# Side-chain replacements in a minibinder against a Reichenbachiellaceae sulfotransferase family protein

Target, possibly one domain of the full protein: MNDLILGGKIFGIGLQRTGTTSLFQALTVLGFHPAPHGIPLFYDIHHPILTKHDAFMDNPIPLIYRELDQKCPGSRFVMTTRPLESWLESVEWLFLRKLPKMSRDLRQVGDEIHTHFYDTSIYNRDLFAAKYVAYHQGVFDYFRMRQEDLLVVDFTKGGGWSEFCPFLGKPVPDVSFPHANPSIARN

Starting binder, 69 residues: MLEELLSGDYGEEGRRILRRLQRSKSPNARRIARQLERDEDVEVDFGDPEDAELIEEFAYLMFKVFGVL

This is the structural model for those sequences.
Amino acid sequence: MNDLILGGKIFGIGLQRTGTTSLFQALTVLGFHPAPHGIPLFYDIHHPILTKHDAFMDNPIPLIYRELDQKCPGSRFVMTTRPLESWLESVEWLFLRKLPKMSRDLRQVGDEIHTHFYDTSIYNRDLFAAKYVAYHQGVFDYFRMRQEDLLVVDFTKGGGWSEFCPFLGKPVPDVSFPHANPSIARN
Amino acid sequence: MLEELLSGDYGEEGRRILRRLQRSKSPNARRIARQLERDEDVEVDFGDPEDAELIEEFAYLMFKVFGVL
């Protein structure tokens, strides 16, 4: 089946460390075909991957959601979120404990993505907090007149099928909502 | 890197990717496998066209394991 998937998409625009793996799995359970990653779209908004999937999330999608909105009229947006202090603990762990173990060549690609968003690839609590808050404000401002196109969900506060299914026009499935990322659960 | 790849939520996929890297006809992919096994800094040549899809799959899996994605 080589059919193109055209028209509106579902874009997960929550930042890293906000439960994007759970979102991926939830969309799969609901019968969508989320892309494993959207990195090609960072470099080329016209990349063919955009016609091969009906959902995209995780880095770098939060960086380019305005462009994607213009490219794909009729799209719906899901911003996974968590409390600021909880997110700072998770992203501090990521930058100070996990990323240093990553090889130089792979880390360089991650550093490019991180620098584009944070203006640095080195953890800085005050800067990262400011970027997190500013990002959320920017999303709220962007959808101010289109609030029906945006779902905001915090999985650390019990978000799940009851929010997603009405938003996506899907019946609630007979399985538990996925909680796939142990790092988020541990924090 | 090897421990992170083979443990946790992605461990089964990590083991499969490691076997594919070990068996690849690409010297670049086989070097990645040996560097992983030796706990060395893994060199990834994204410009090498030989078995590029496997190398890309490995890179994206590592991005997920380390939380870039």

The site includes a largely helical stretch of the target from Lys98 to Gly110, the nearby His37 and Ile39, and loop residues Gln16 and Asn59. The starting binder meets it with its fourth helix and tail, a loop spanning Asp41 to Phe46, and its N-terminus.

All structures are computed, and every statement about binding is a prediction drawn from a modeled interface. Each variant is made from and compared with the baseline, the best design so far. All replacements are in the binder.

## 1. Y60F

Y60F is expected to make little difference and is not kept. In the fourth helix, phenylalanine rests against target His37 and Ile39 just as tyrosine does, suggesting that the hydroxyl is dispensable. Elsewhere, binder Asp41 loses its salt bridge to target Arg104.

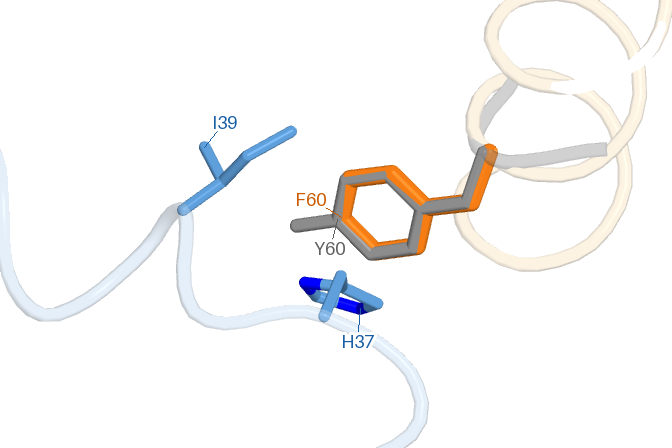
Y60F beside target His37 and Ile39, with the old side chain gray, the new one orange and target residues blue. Only one of the repeated predictions is pictured each time, with dashes for its possible hydrogen bonds; some don't hold up in repeat predictions, and the text doesn't count them.

## 2. D9I + D41Q + V44N

This combination is expected to hurt greatly and is discarded. In the baseline, binder Asp9 only grazes target Asn181, Asp41 pairs with target Arg104, and Val44 lies against target Leu106. The variant cannot be placed reliably. Losing a charge and a nonpolar contact from one loop may matter, but the effects cannot be separated.

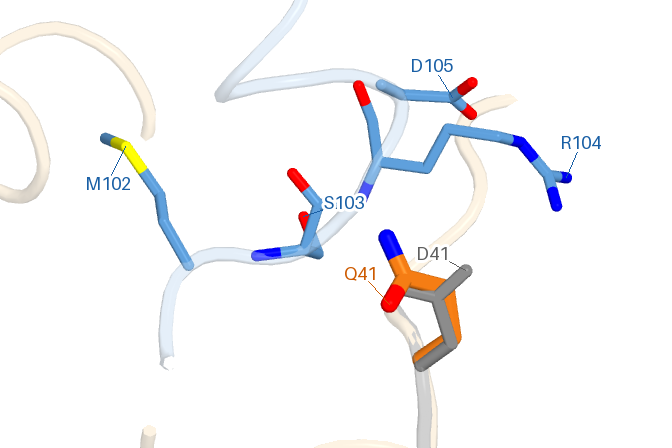
D41Q near target Met102, Ser103, Arg104 and Asp105, with the variant overlaid on the baseline pose.

## 3. F63Y

With F63Y, the prediction is essentially unchanged, so the baseline stays. The fourth-helix ring remains among target Ile39, Met102, Leu106 and Val109, and its new hydroxyl can account for an added hydrogen bond to the Leu106 backbone. Binder Asp41 meanwhile releases target Ser103 and Arg104, perhaps offsetting that gain.

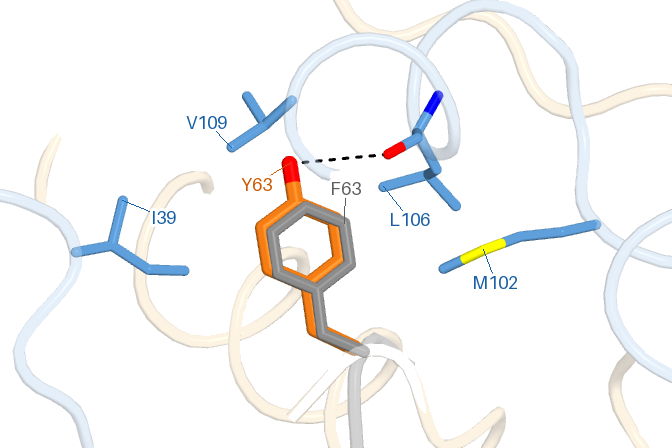
F63Y among target Ile39, Met102, Leu106 and Val109.

## 4. V42N

V42N is expected to hurt and is dropped. The backbone of this loop valine hydrogen-bonds to target Ser103, whereas asparagine only brushes Ser103 and Asp105. The effect is probably indirect, with valine's branched side chain holding the loop in a suitable shape.

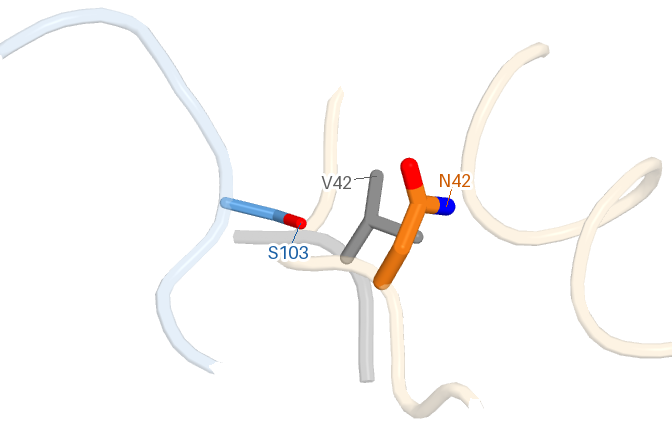
V42N next to target Ser103.

## 5. F66R

The model expects F66R to hurt, and Phe66 stays. Near the end of the fourth helix, its ring lies against target Lys98, Lys101 and Met102. Arginine makes only a backbone hydrogen bond to Lys98, and the binder shifts, breaking the salt bridge from its Glu4 to target Lys101. A positive charge probably suits these lysines less than a nonpolar group covering their hydrocarbon stems.

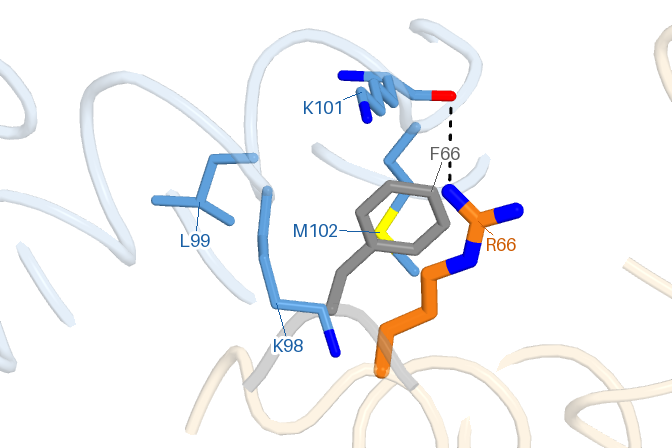
F66R with target Lys98, Leu99, Lys101 and Met102.

## 6. A59V

No appreciable change is expected from A59V, which is not retained. The larger fourth-helix side chain turns a glancing contact with target Leu106 into proper packing. However, binder Phe46 leaves target Val109 and Asp41 loses target Arg104, so the gain may simply be canceled.

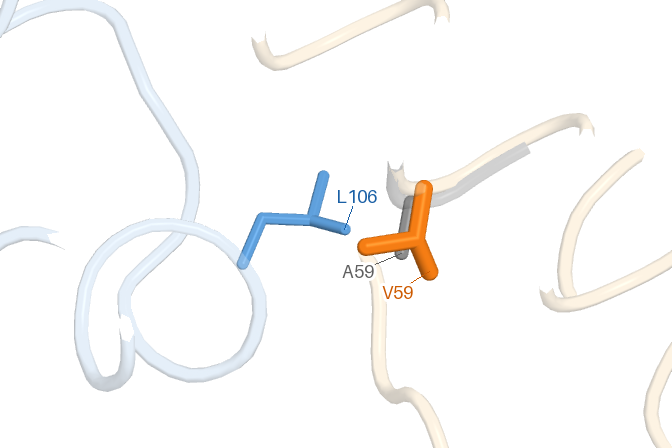
A59V beside target Leu106.

## 7. Y10N + V42L + F58I

Together these replacements are expected to hurt severely and are rejected. Originally, binder Tyr10 skims target Thr21, the Val42 backbone bonds to target Ser103, and fourth-helix Phe58 leans on target Leu106. No dependable arrangement emerges for the variant. Reshaping side chains near Ser103 and Leu106 could be responsible, though no replacement is isolated.

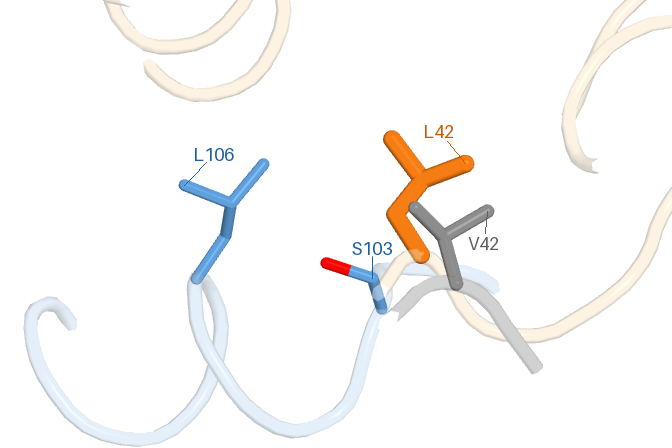
V42L near target Ser103 and Leu106.

## 8. M1F + V44F + L69F

This variant is expected to hurt by a wide margin, leaving the baseline in place. Binder Met1 ordinarily contacts target Met102 and Ser103, Val44 meets target Leu106, and terminal Leu69 meets target Ile39 and Asn59. With phenylalanines there, the binder's position is uncertain. Bulky, rigid rings may fit poorly at any of these loop positions.

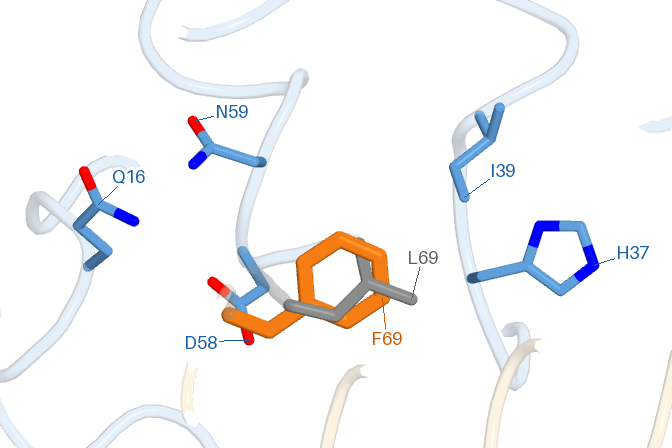
L69F with target Gln16, His37, Ile39, Asp58 and Asn59.

## 9. Y60D

Y60D is expected to hurt and is not adopted. Tyrosine covers target His37 and Ile39, while the aspartate variant has no trustworthy placement. Given the neutral result with phenylalanine, the likely problem is exchanging a broad ring for a short, charged group.

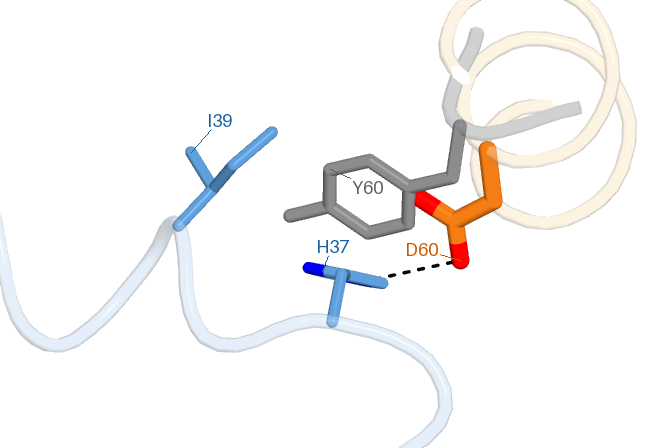
Y60D near target His37 and Ile39.

## 10. V42D + F46Y + F66A

These replacements are collectively expected to hurt, and none is kept. Binder Asp42 lacks valine's backbone bond to target Ser103, and Tyr46 only grazes target Asp105, where phenylalanine lay against Val109. Ala66 reaches target Met102 and bonds through its backbone to Lys98, but no longer covers either Lys98 or Lys101. The binder slides, gaining contacts with target Thr21 and Phe24 that apparently do not repay the combined losses.

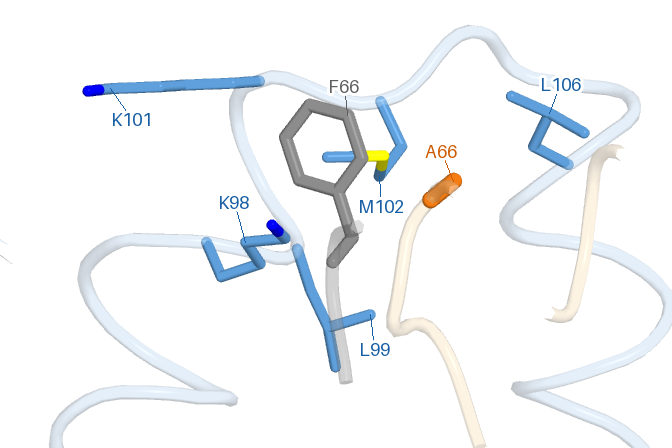
F66A with target Lys98, Leu99, Lys101, Met102 and Leu106.

## 11. D9E + Y10A + F66M

The expected effect here is about neutral, and the baseline stands. Binder Glu9 hydrogen-bonds to target Gln25, which aspartate did not reach, while Ala10 gives up tyrosine's faint contact with target Thr21. Met66 preserves phenylalanine's packing with target Lys101 and Met102, though not Lys98. A sizable nonpolar side chain may therefore suffice at position 66, although the accompanying replacements could mask a cost.

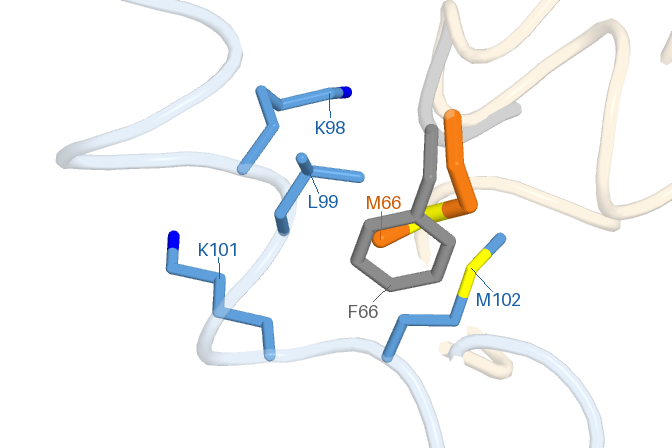
F66M with target Lys98, Leu99, Lys101 and Met102.

## 12. M1L

Although conservative, M1L is expected to hurt and is set aside. The N-terminal methionine spans target Met102 and Ser103, but leucine reaches only Met102, and binder Phe46 loses target Val109. Methionine's longer, unbranched chain may adapt better to this surface.

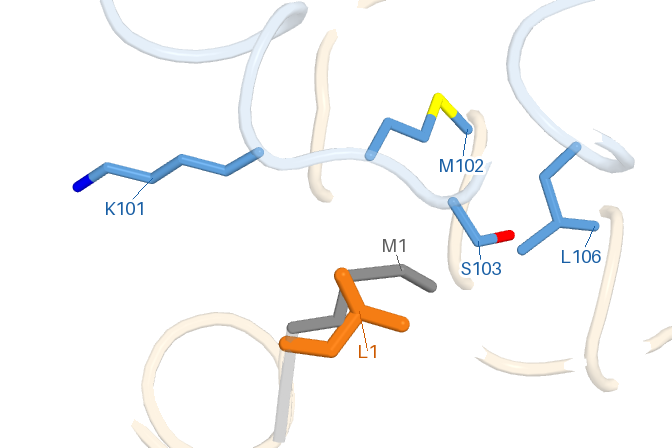
M1L near target Lys101, Met102, Ser103 and Leu106.

## 13. D41E + F63Y + G67E

This combination is expected to help and becomes the baseline. In a shifted pose, binder Tyr63 keeps phenylalanine's contacts, adds target Arg107 and Gly110, and hydrogen-bonds to the backbone at Leu106, Val109 and Gly110. Glu41 retains target Ser103 but loses aspartate's bonds to Arg104. At the end of the fourth helix, Glu67 lightly touches target Arg17, Leu94 and Lys98, without glycine's backbone bond to Gln16.

Because F63Y alone is neutral, the gain appears to need at least one of the glutamates, perhaps to seat the tyrosine differently.

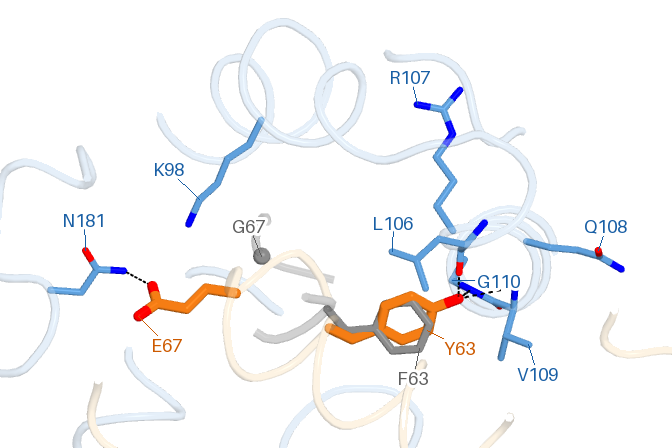
F63Y and G67E with target Lys98, Leu106 through Gly110, and Asn181.

## 14. Y60W

Y60W is expected to help further and is carried forward. Baseline Tyr60 now contacts target His37, Ile39, Pro40 and Val109, yet tryptophan lies against His37 alone, so local contacts do not explain the gain. Changes elsewhere may contribute: binder Met1 regains target Met102 and Ser103, and Glu41 bonds to the target Arg104 backbone, although Phe46 loses packing.

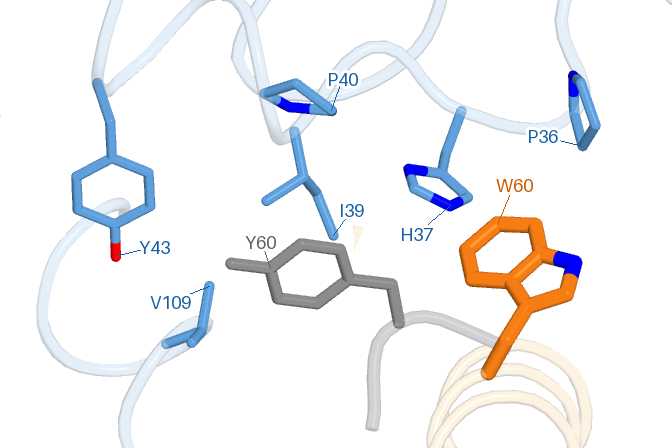
Y60W with target Pro36, His37, Ile39, Pro40, Tyr43 and Val109.

## 15. V42L + F46D + M62F

The prediction is that this set hurts greatly, so it is discarded. In the baseline, binder Val42 bonds through its backbone to target Ser103, Phe46 skims target Asp105 and Leu106, and fourth-helix Met62 rests on Leu106. The variant yields no credible pose. A new negative charge near Asp105, crowding at Leu106 or a distorted loop could each contribute.

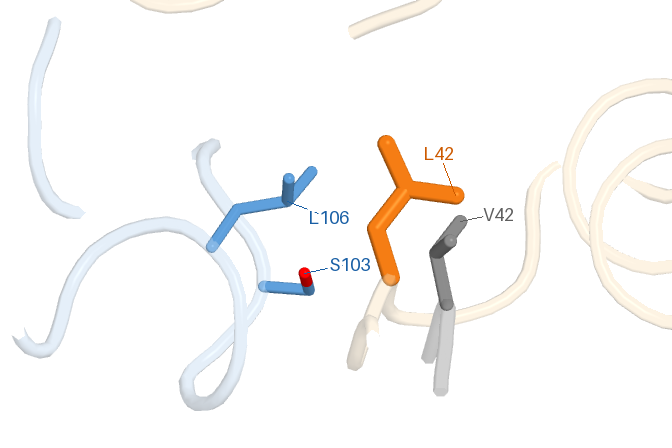
V42L near target Ser103 and Leu106, with the variant superimposed on the baseline pose.

## 16. W60Q

W60Q is expected to hurt, and tryptophan remains. The binder adopts a different pose, with Gln60 against target Phe24 instead of His37. As with aspartate, a polar side chain without a ring seems unable to anchor this part of the helix.

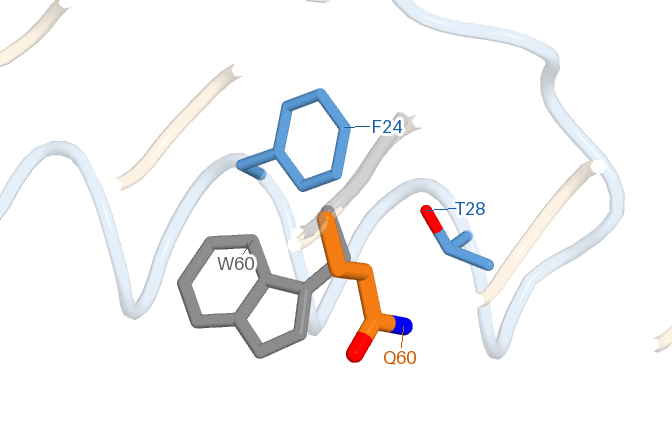
W60Q near target Phe24 and Thr28, with the previous binder overlaid on the new pose.

## 17. L69E

L69E is expected to help and joins the baseline. The terminal leucine lies against target Ile39, Asp58 and Asn59, with a backbone bond to Asn59. Glutamate instead sits loosely near target Arg17, Lys98 and Asn181, where the positive charges may suit it, although no salt bridge forms.

The binder also shifts, so the benefit may be indirect. Its Asp9, Tyr10 and Val42 gain contacts with target Gln25, Pro36 and Leu106, respectively, while Tyr63 leaves target Met102 and Leu106.

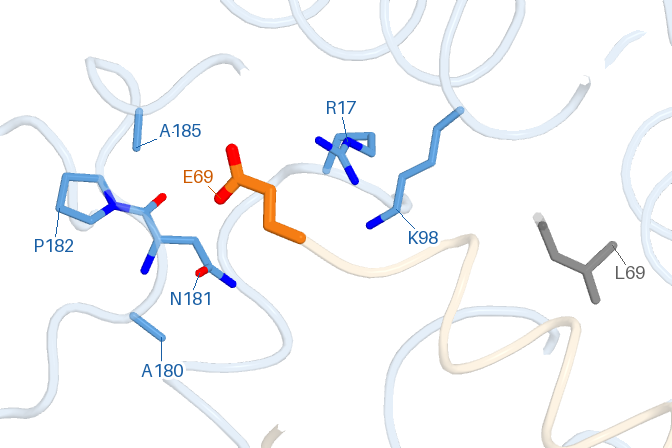
L69E near target Arg17, Lys98 and Asn181, with the previous binder overlaid on the new pose.

## The resulting design

The best design carries D41E + Y60W + F63Y + G67E + L69E. It is predicted to bind far better than the starting binder, with a confidently modeled interface.

Final sequence: MLEELLSGDYGEEGRRILRRLQRSKSPNARRIARQLERDEEVEVDFGDPEDAELIEEFAWLMYKVFEVE

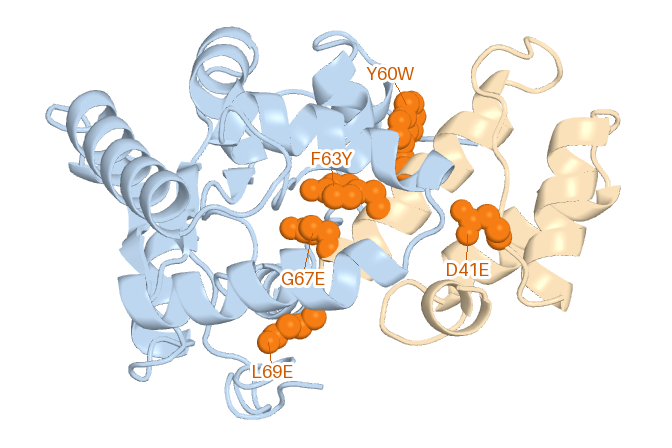
The whole final complex, with the target pale blue, the binder pale orange and side chains differing from the start as orange spheres.

## What this target wants from a binder

The predictions favor a fourth helix that presents aromatic and nonpolar side chains. Binder position 60 needs a ring, preferably tryptophan, which in the final model covers target His37, Ile39, Pro40, Tyr43 and Val109. Tyr63 nestles among target Ile39, Val109, Gly110, Ile113 and His114, hydrogen-bonding to Asn59 and His114, though its benefit appears only in combination. Position 66 suits phenylalanine, or possibly methionine, against target Lys101 and Met102.

Around target Leu106, the models support keeping binder Met1, Val42, Val44, Phe58 and Met62, with the valines also making backbone bonds to target Ser103 and Asp105. Glutamate is favored at binder position 69, near target Arg17 and Lys98. The glutamates at 41 and 67 are supported only as part of a group, and Glu67 sits close to the like charge of target Asp58.

The predictions argue against aspartate or glutamine at binder position 60, arginine at 66, leucine at 1 and asparagine at 42. Every variant that alters Val42 or Val44 is expected to hurt, usually alongside other replacements, so both are best left intact.